Client: Which surface of the target, a YbhB/YbcL family Raf kinase inhibitor-like protein, does my minibinder cover?

Target sequence: MRLESKDFQDGSTIPSEFTCDGRDISPQLSWEDVPEGTKSFALSVTDPDAPGGEFIHWLVYDIPQDVRNIDRASVPEGAEQVENDFGKKEYGGPCPPSGTHRYIFTLFALDTEHLKDVNRNNFFDKVEKHSLAKAELKGLYQRKR

Starting binder: GFKDIEEYLEWLREQGAEEEDVEEARREYYSNKKNRERPNAFYHLMLLKIVDQMEERRKARRR

Folding the sequences together gives this model.
């Protein structure tokens, strides 16, 4: 399974449009090579370089099994969002206080159509339990000032 | 991660934060129970605020 974006290449800088220094909108995402038995997808965006530990930027689940693309600034019909570490059920863009941080976009192919009782504290445990495969796309970002 | 809020505040000083920023961070940490329930989120968001304040003070001194 492979995750990619038209807005940045793996290991490259995320354009400021998708960050707190710009429009703070989610980038375009698309994927391929989905395993047989996939019933839905989940998506996370995390910053492992934040002080004190991992910071959560975006959590999405129940993405329908026939979806292969998410447009900029959108969430697929039928999908649900979980509260991120900004306290909002939405995408929050890169906003590193200093230095260059990694932003890991992770797509999970799940063996179930829907997850139940999902919250910030159990998202990864529930996703991992149903995961058939995962794919990562890494972006980098550093604020100019 | 940090052992507790005091380790974080000392780390902030090492990053160049002034004592007024450190005291603001301490006040904010205890002002809302959610900050103590999710300290990693607090540490990141508070640093973002402090960095902006340091930059604003630096600009003001050049005037």
């Amino acid at each position: 399974m492979r995750l990619e974006s038209k807005d940045f290449q793996d290991g490259s800088t995320i354009p400021s449009e998708f960050t707190c220094d710009g429009r703070d909108i989610s980038p375009q995402l698309s994927w391929e090579d989905v395993p047989e038995g996939t019933k839905s997808f989940a998506l996370s965006v995390t910053d492992p370089d934040a002080p004190g530990g991992e910071f959560i930027h975006w959590l999405v689940y129940d993405i329908p099994q026939d979806v292969r693309n998410i447009d900029r600034a959108s969430v697929p019909e039928g999908a649900e969002q979980v509260e991120n570490d900004f306290g909002k059920k939405e995408y929050g863009g890169p906003c590193p206080p200093s230095g260059t941080h990694r932003y890991i976009f992770t797509l999970f192919a799940l063996d179930t159509e829907h997850l139940k009782d999902v919250n910030r504290n159990n998202f990864f445990d529930k996703v991992e339990k149903h995961s058939l495969a995962k794919a990562e796309l890494k972006g980098l970002y550093q604020r100019k000032r | 991660g940090f052992k507790d809020i005091e380790e974080y505040l000392e780390w902030l000083r090492e990053q160049g934060a002034e004592e007024e920023d450190v005291e603001e961070a301490r006040r904010e940490y205890y002002s809302n129970k959610k900050n103590r329930e999710r300290p990693n989120a607090f540490y990141h968001l508070m640093l973002l605020k402090i960095v902006d304040q340091m930059e604003e003070r630096r600009k003001a001194r050049r005037r």

Consultant: Mostly loops: the target's Ala50 to Gly52, Asp85 and Phe86, Cys95 and Pro97, and Arg120, along with Phe55 on a strand. The binder's fourth helix supplies most of the contacts. All structures and binding changes here are computed predictions, not measurements.

Client: What happens with Leu48 to Phe, in that helix?

Consultant: Predicted affinity falls sharply. Leu48 rests against the target's Cys95 and Pro97, whereas the Phe candidate cannot be placed reliably on the target. The ring may be too bulky here. The starting design remains the running best.

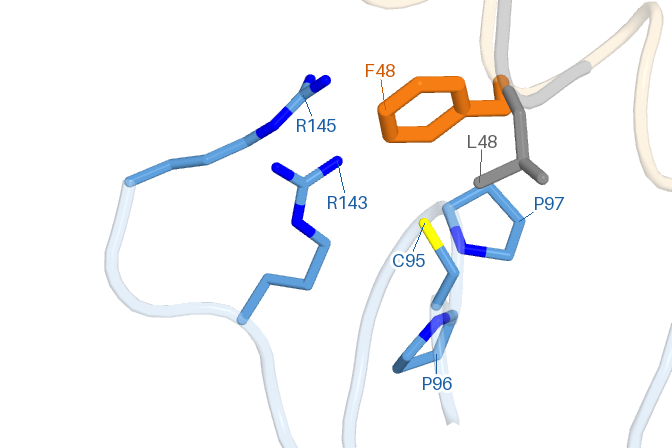
Leu48 to Phe, with the old side chain gray, the new one orange, and target residues, including Cys95 and Pro97, blue. Only one of the repeated predictions is pictured each time, with dashes for its possible hydrogen bonds; a bond that most other predictions lack is treated as absent in the text.

Client: And Ala41 to Ile, in the same helix?

Consultant: This candidate is predicted to bind far more weakly. Ala41's methyl group touches the target's Asp85, and with Ile no dependable binding arrangement emerges. A branched, greasy side chain probably fits poorly so close to a carboxylate. Ala stays.

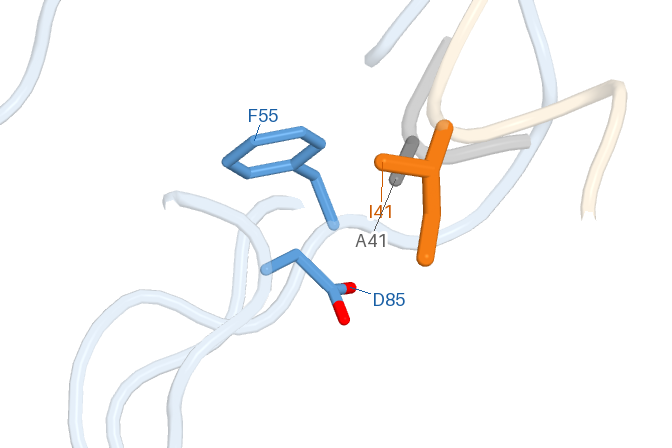
Ala41 to Ile, beside the target's Phe55 and Asp85.

Client: What about His44 to Gln, a turn further along?

Consultant: It is predicted to bind more tightly and becomes the running best. Both side chains lie against the target's Ala50, Pro51, Phe55 and Pro97, so the contacts alone don't explain the gain. Perhaps a flexible, neutral amide settles among them more easily than a rigid ring.

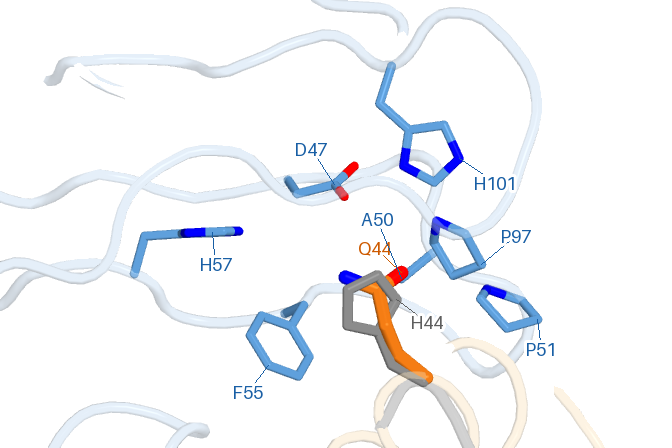
His44 to Gln, among the target's Ala50, Pro51, Phe55 and Pro97.

Client: With Gln44 in place, how does Leu47 to Tyr fare?

Consultant: Predicted affinity rises. Leu47, also on the fourth helix, touches the target's Pro97. Tyr keeps that contact and reaches the target's Ser98, packing against it and forming a hydrogen bond. That reach seems to outweigh the loss of a hydrogen bond from the binder's Asn40 to the target's Gly52 backbone. The running best now carries Gln44 and Tyr47.

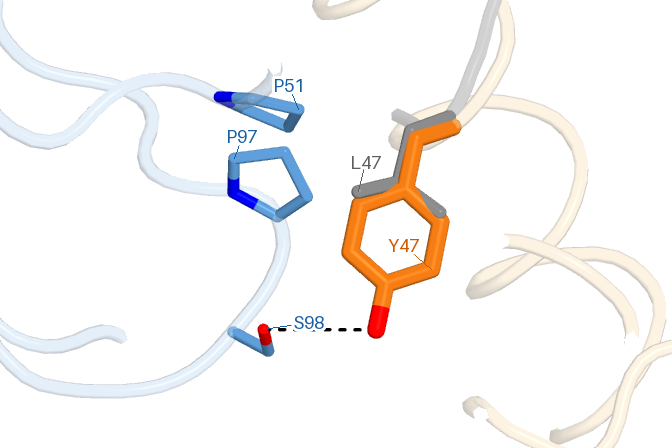
Leu47 to Tyr, with the target's Pro51, Pro97 and Ser98.

Client: Arg61 to Lys, near the binder's C-terminus?

Consultant: The modelled interaction is essentially unchanged. Neither side chain keeps a lasting contact with the target from this end of the fourth helix, and both are positively charged. The substitution is not carried forward.

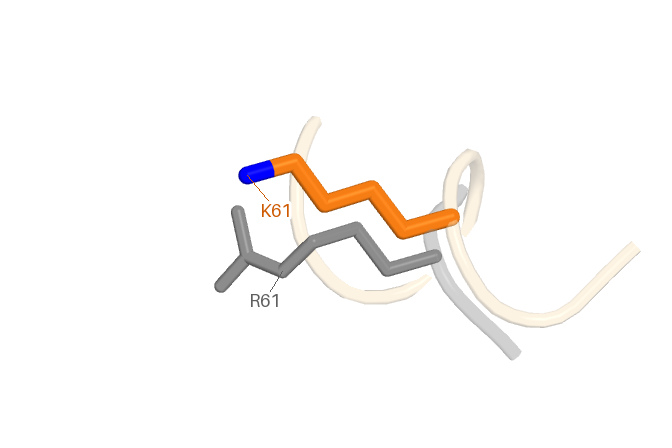
Arg61 to Lys, with no target residue near enough to draw.

Client: How about Glu37 to Asp, in the binder's third helix?

Consultant: It scores about level with the running best, which keeps Glu. Neither acid steadily engages the target, so shortening the side chain presumably leaves the interface alone.

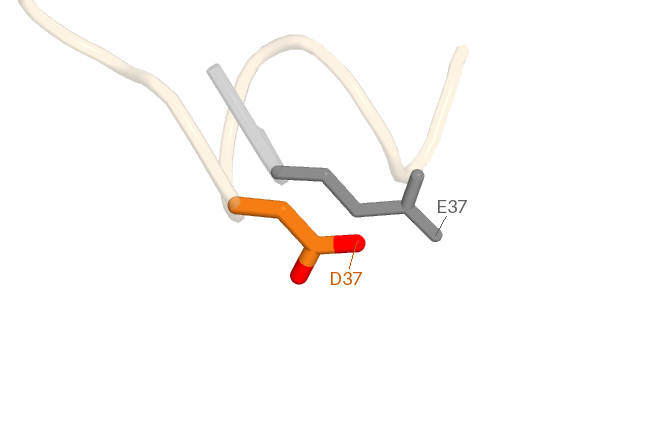
Glu37 to Asp, with no target residue within drawing range.

Client: And Arg58 to Lys, back on the fourth helix?

Consultant: That is predicted to be harmless, but brings no gain. The charge is preserved, and neither residue has a consistent partner on the target. Arg58 stays.

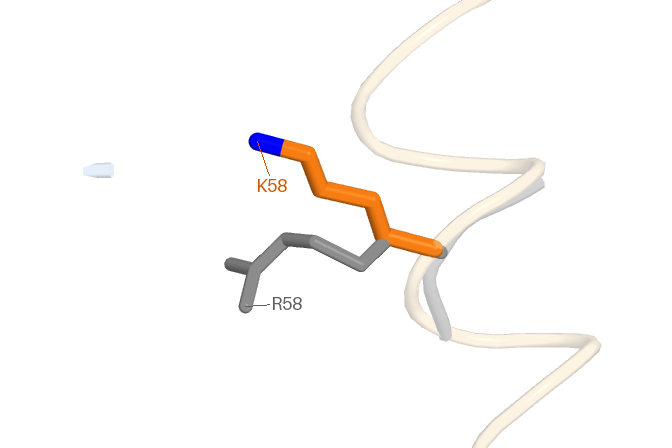
Arg58 to Lys, with no target residue close enough to appear.

Client: What does Leu48 to Arg do to the binder?

Consultant: The modelled interaction gets much weaker, so Leu stays. Arg still lies against the target's Cys95 and Pro97, but probably pays for bringing a charge onto that nonpolar patch, near the target's Arg143 and Arg145. The binder's Asn40 regains its packing and hydrogen bond with the target's Gly52, while Tyr47 loses its packing against the target's Ser98.

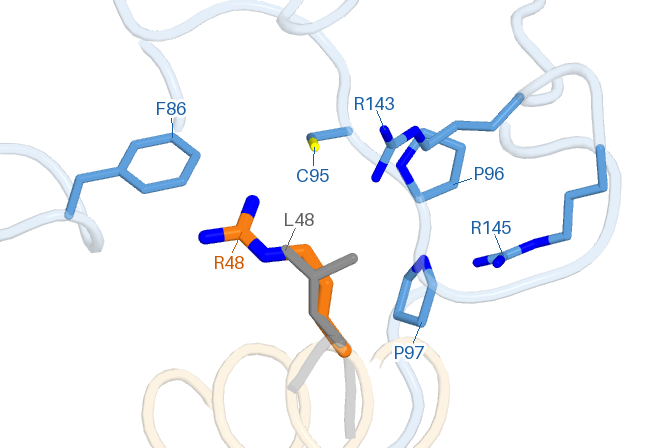
Leu48 to Arg, near the target's Cys95, Pro97, Arg143 and Arg145.

Client: Phe2 to Tyr, in the binder's N-terminal loop?

Consultant: This candidate scores below the running best and is set aside. Either ring covers the target's Pro51 and Gly52, so the contacts offer no clear cause. The added hydroxyl may lose some water without finding a partner in return.

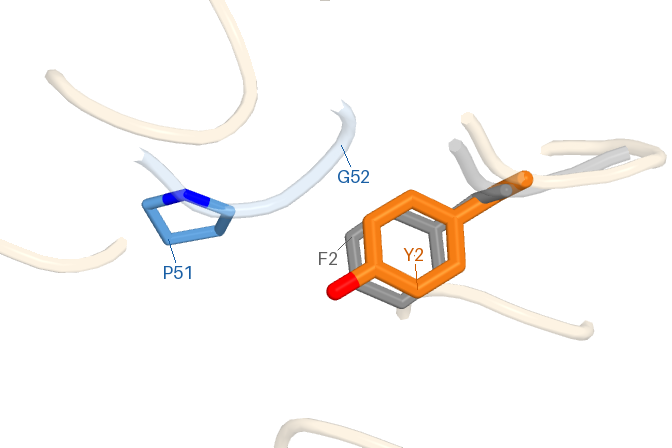
Phe2 to Tyr, beside the target's Pro51 and Gly52.

Client: What about Tyr43 to Val, on the fourth helix?

Consultant: Predicted affinity falls steeply, and Tyr is retained. Tyr43 leans on the target's Pro51, and Val touches both that proline and Gly52. Around it, the binder's Asn40, Gln44 and Tyr47 lose packing against the target's Gly53, Pro51 and Ser98, respectively. Asn40 gains a hydrogen bond to the target's Glu54 backbone, and the binder's Asp52 a salt bridge to the target's Arg143, apparently without compensating. The large ring may help seat the helix.

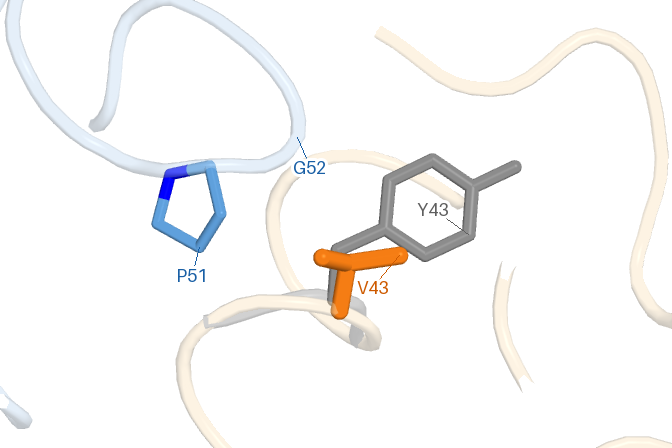
Tyr43 to Val, next to the target's Pro51 and Gly52.

Client: And the binder's Gln44 to His, now that Tyr47 is present?

Consultant: It is predicted to bind more weakly. His meets the same target residues as Gln: Ala50, Pro51, Phe55 and Pro97. However, the binder's Asn40 moves from the target's Gly53 to Gly52, hydrogen bonding there, and Tyr47 stops packing against the target's Ser98. Gln is thus favored with either Leu or Tyr at position 47, and it stays.

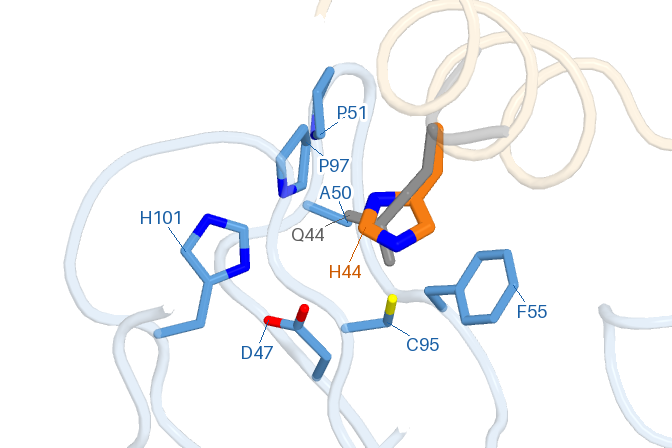
Gln44 to His, among the target's Ala50, Pro51, Phe55 and Pro97.

Client: Leu45 to Phe, next door on the helix?

Consultant: That is predicted to be very harmful, so it is dropped. Leu45 nestles against the target's Phe55 and Phe86, while Phe finds no stable contact and the binder shifts. Its Asn40, Gln44 and Tyr47 lose packing with the target's Gly53, Ala50 and Ser98, respectively. The site is aromatic, but seems to lack room for another ring.

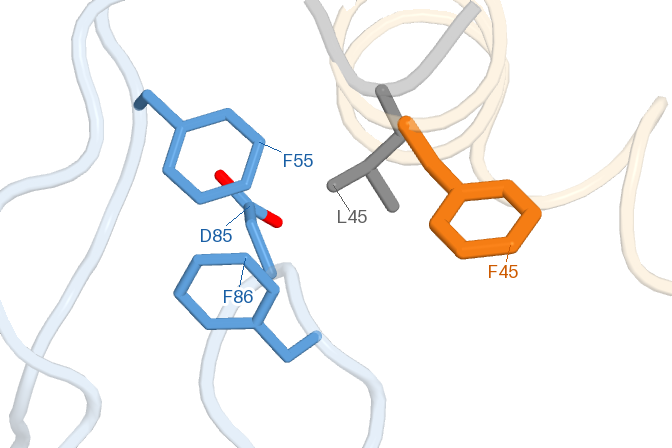
Leu45 to Phe, with the target's Phe55, Asp85 and Phe86.

Client: How does Leu48 to Phe behave in the current running best?

Consultant: It scores far below, as it does in the starting design. Phe keeps the target's Pro97 but trades Cys95 for Arg143. The binder's Asn40, Gln44 and Leu45 also come away from the target's Gly53, Ala50 and Phe55, respectively, suggesting that the ring disturbs the fit along the helix. Leu48 remains.

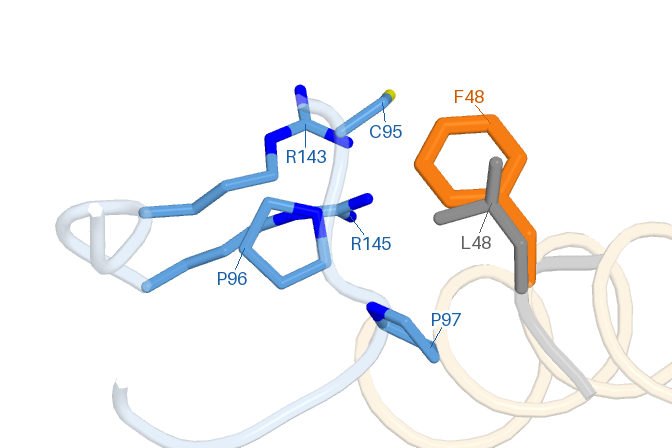
Leu48 to Phe, near the target's Cys95, Pro97 and Arg143.

Client: What about Asn40 to Thr, early in the fourth helix?

Consultant: Predicted affinity holds about steady, and Asn stays. Asn40 sits against the target's Gly53, whereas Thr only grazes the target's Gly52, Glu54 and Phe55. The Gly53 contact therefore looks dispensable.

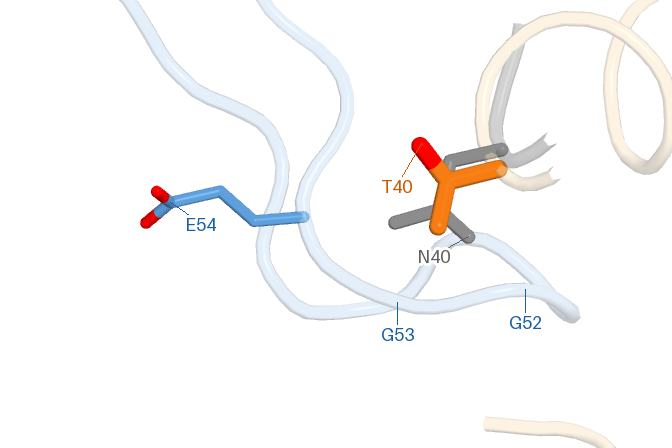
Asn40 to Thr, beside the target's Gly52, Gly53 and Glu54.

Client: And Gln44 to Lys in the binder?

Consultant: The candidate is predicted to bind much more weakly and is discarded. Gln fits among the target's Ala50, Pro51, Phe55 and Pro97, but with Lys the complex is too uncertain to assign contacts. Burying a full charge among those nonpolar groups is likely costly.

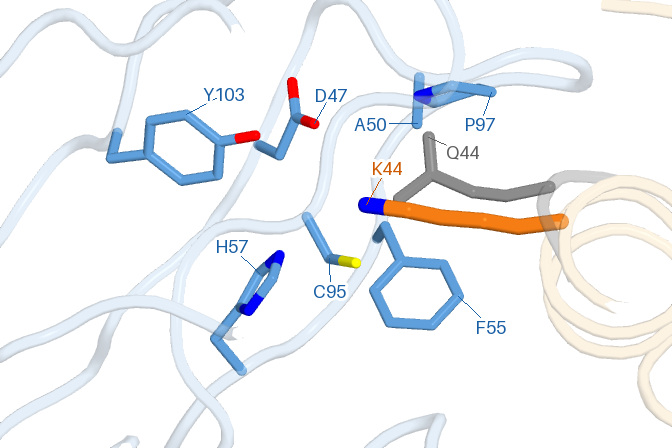
Gln44 to Lys, with the target's Asp47, Ala50, Phe55 and Pro97.

Client: How about the binder's Asn40 to Leu?

Consultant: The modelled interaction weakens greatly, so Asn is kept. Packing moves from the target's Gly53 to Gly52, which hardly explains so large a drop. One possibility is that Leu shields the loop's polar backbone from water while offering it no hydrogen bond.

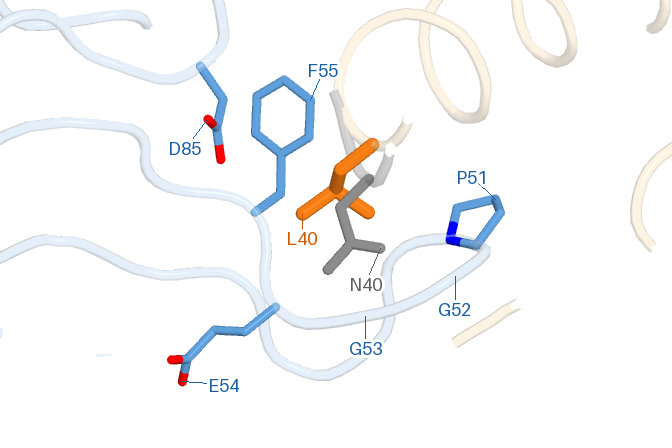
Asn40 to Leu, along the target's Pro51 to Phe55 and near its Asp85.

Client: Asn40 to Gln, at that same position?

Consultant: There is no appreciable change in predicted binding, and the running best stands. Gln gives up the target's Gly53 and just brushes its Pro51, Gly52, Glu54 and Phe55. Taken with Thr and Leu, this suggests that polarity matters more here than any particular contact.

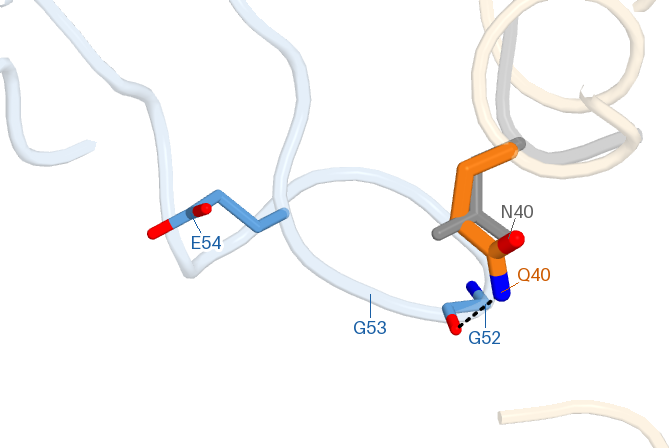
Asn40 to Gln, next to the target's Gly52, Gly53 and Glu54.

Client: What happens with the binder's Tyr47 to Ala?

Consultant: Predicted affinity falls a long way, and Tyr stays. Ala still touches the target's Pro97 but loses both the packing and the hydrogen bond with Ser98, and presumably covers less of the proline. The binder's Asn40 recovers its packing and hydrogen bond with the target's Gly52, which doesn't make up the difference.

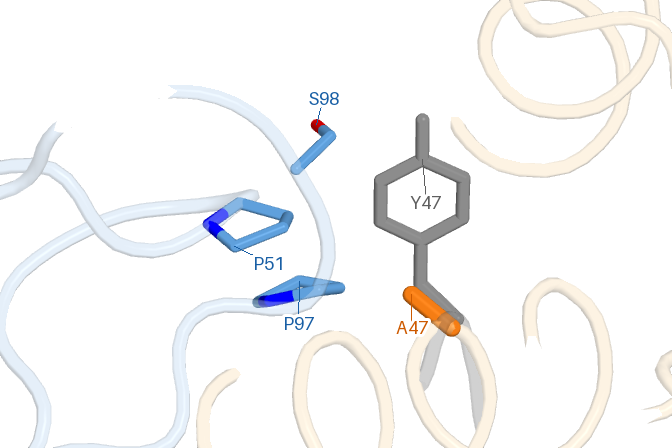
Tyr47 to Ala, with the target's Pro51, Pro97 and Ser98.

Client: And Tyr47 to Met?

Consultant: It scores below the running best, though less severely than Ala, and is not kept. Met holds the target's Pro97 but not Ser98, and the binder's Asn40 again hydrogen bonds to the target's Gly52 backbone. A long nonpolar side chain plausibly replaces some of the ring's packing, but cannot stand in for its hydroxyl.

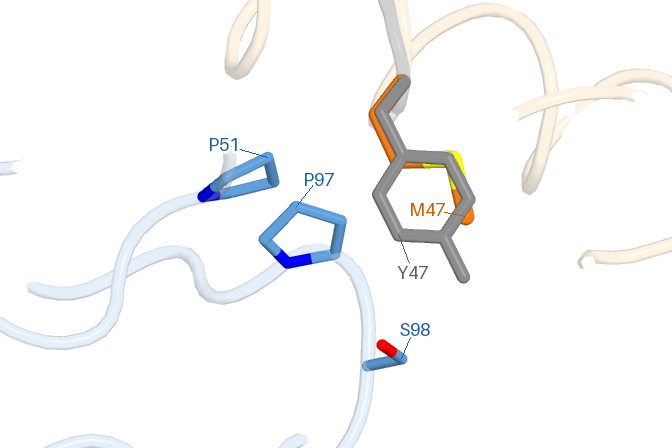
Tyr47 to Met, beside the target's Pro51, Pro97 and Ser98.

Client: Which design comes out best overall?

Consultant: The one combining His44 to Gln and Leu47 to Tyr. It is predicted to bind far more tightly than the start, with a confidently modelled interface.

Final binder: GFKDIEEYLEWLREQGAEEEDVEEARREYYSNKKNRERPNAFYQLMYLKIVDQMEERRKARRR

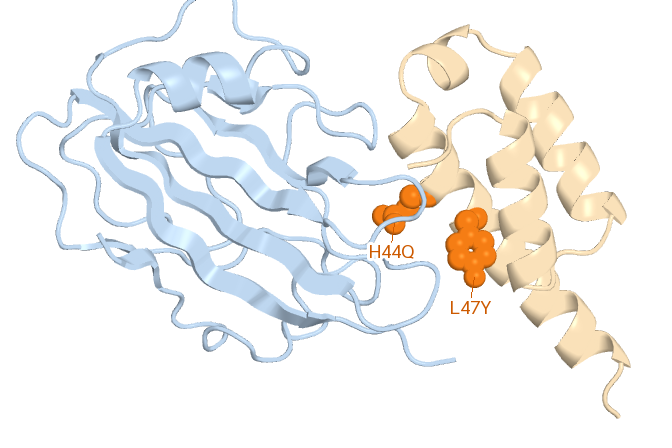
The final complex, with the target pale blue, the binder pale orange, and the substituted Gln44 and Tyr47 side chains as orange spheres.

Client: So what does this target want from a binder?

Consultant: The predictions favor a helix fitted closely over the target's Pro51, Phe55 and Pro97. On the binder, they favor a neutral Gln at 44, a Tyr at 47 that reaches the target's Ser98, Leu at 45 and 48 for the nonpolar patches, and a small Ala at 41. The binder's aromatic Phe2, Trp11 and Tyr43 gather around the target's Pro51, though Trp11 is untested. Also untested are the salt bridges from the binder's Arg38 to the target's Glu83 and Asp85, and from its Asp52 to the target's Arg145.

Binder position 40 accepts polar Asn, Thr or Gln, and conservative substitutions at 37, 58 and 61 make little predicted difference. The predictions disfavor extra bulk at 41, 45 or 48, positive charge at 44 or 48, His at 44, Leu at 40, a hydroxyl on Phe2, and smaller replacements for the rings at 43 and 47.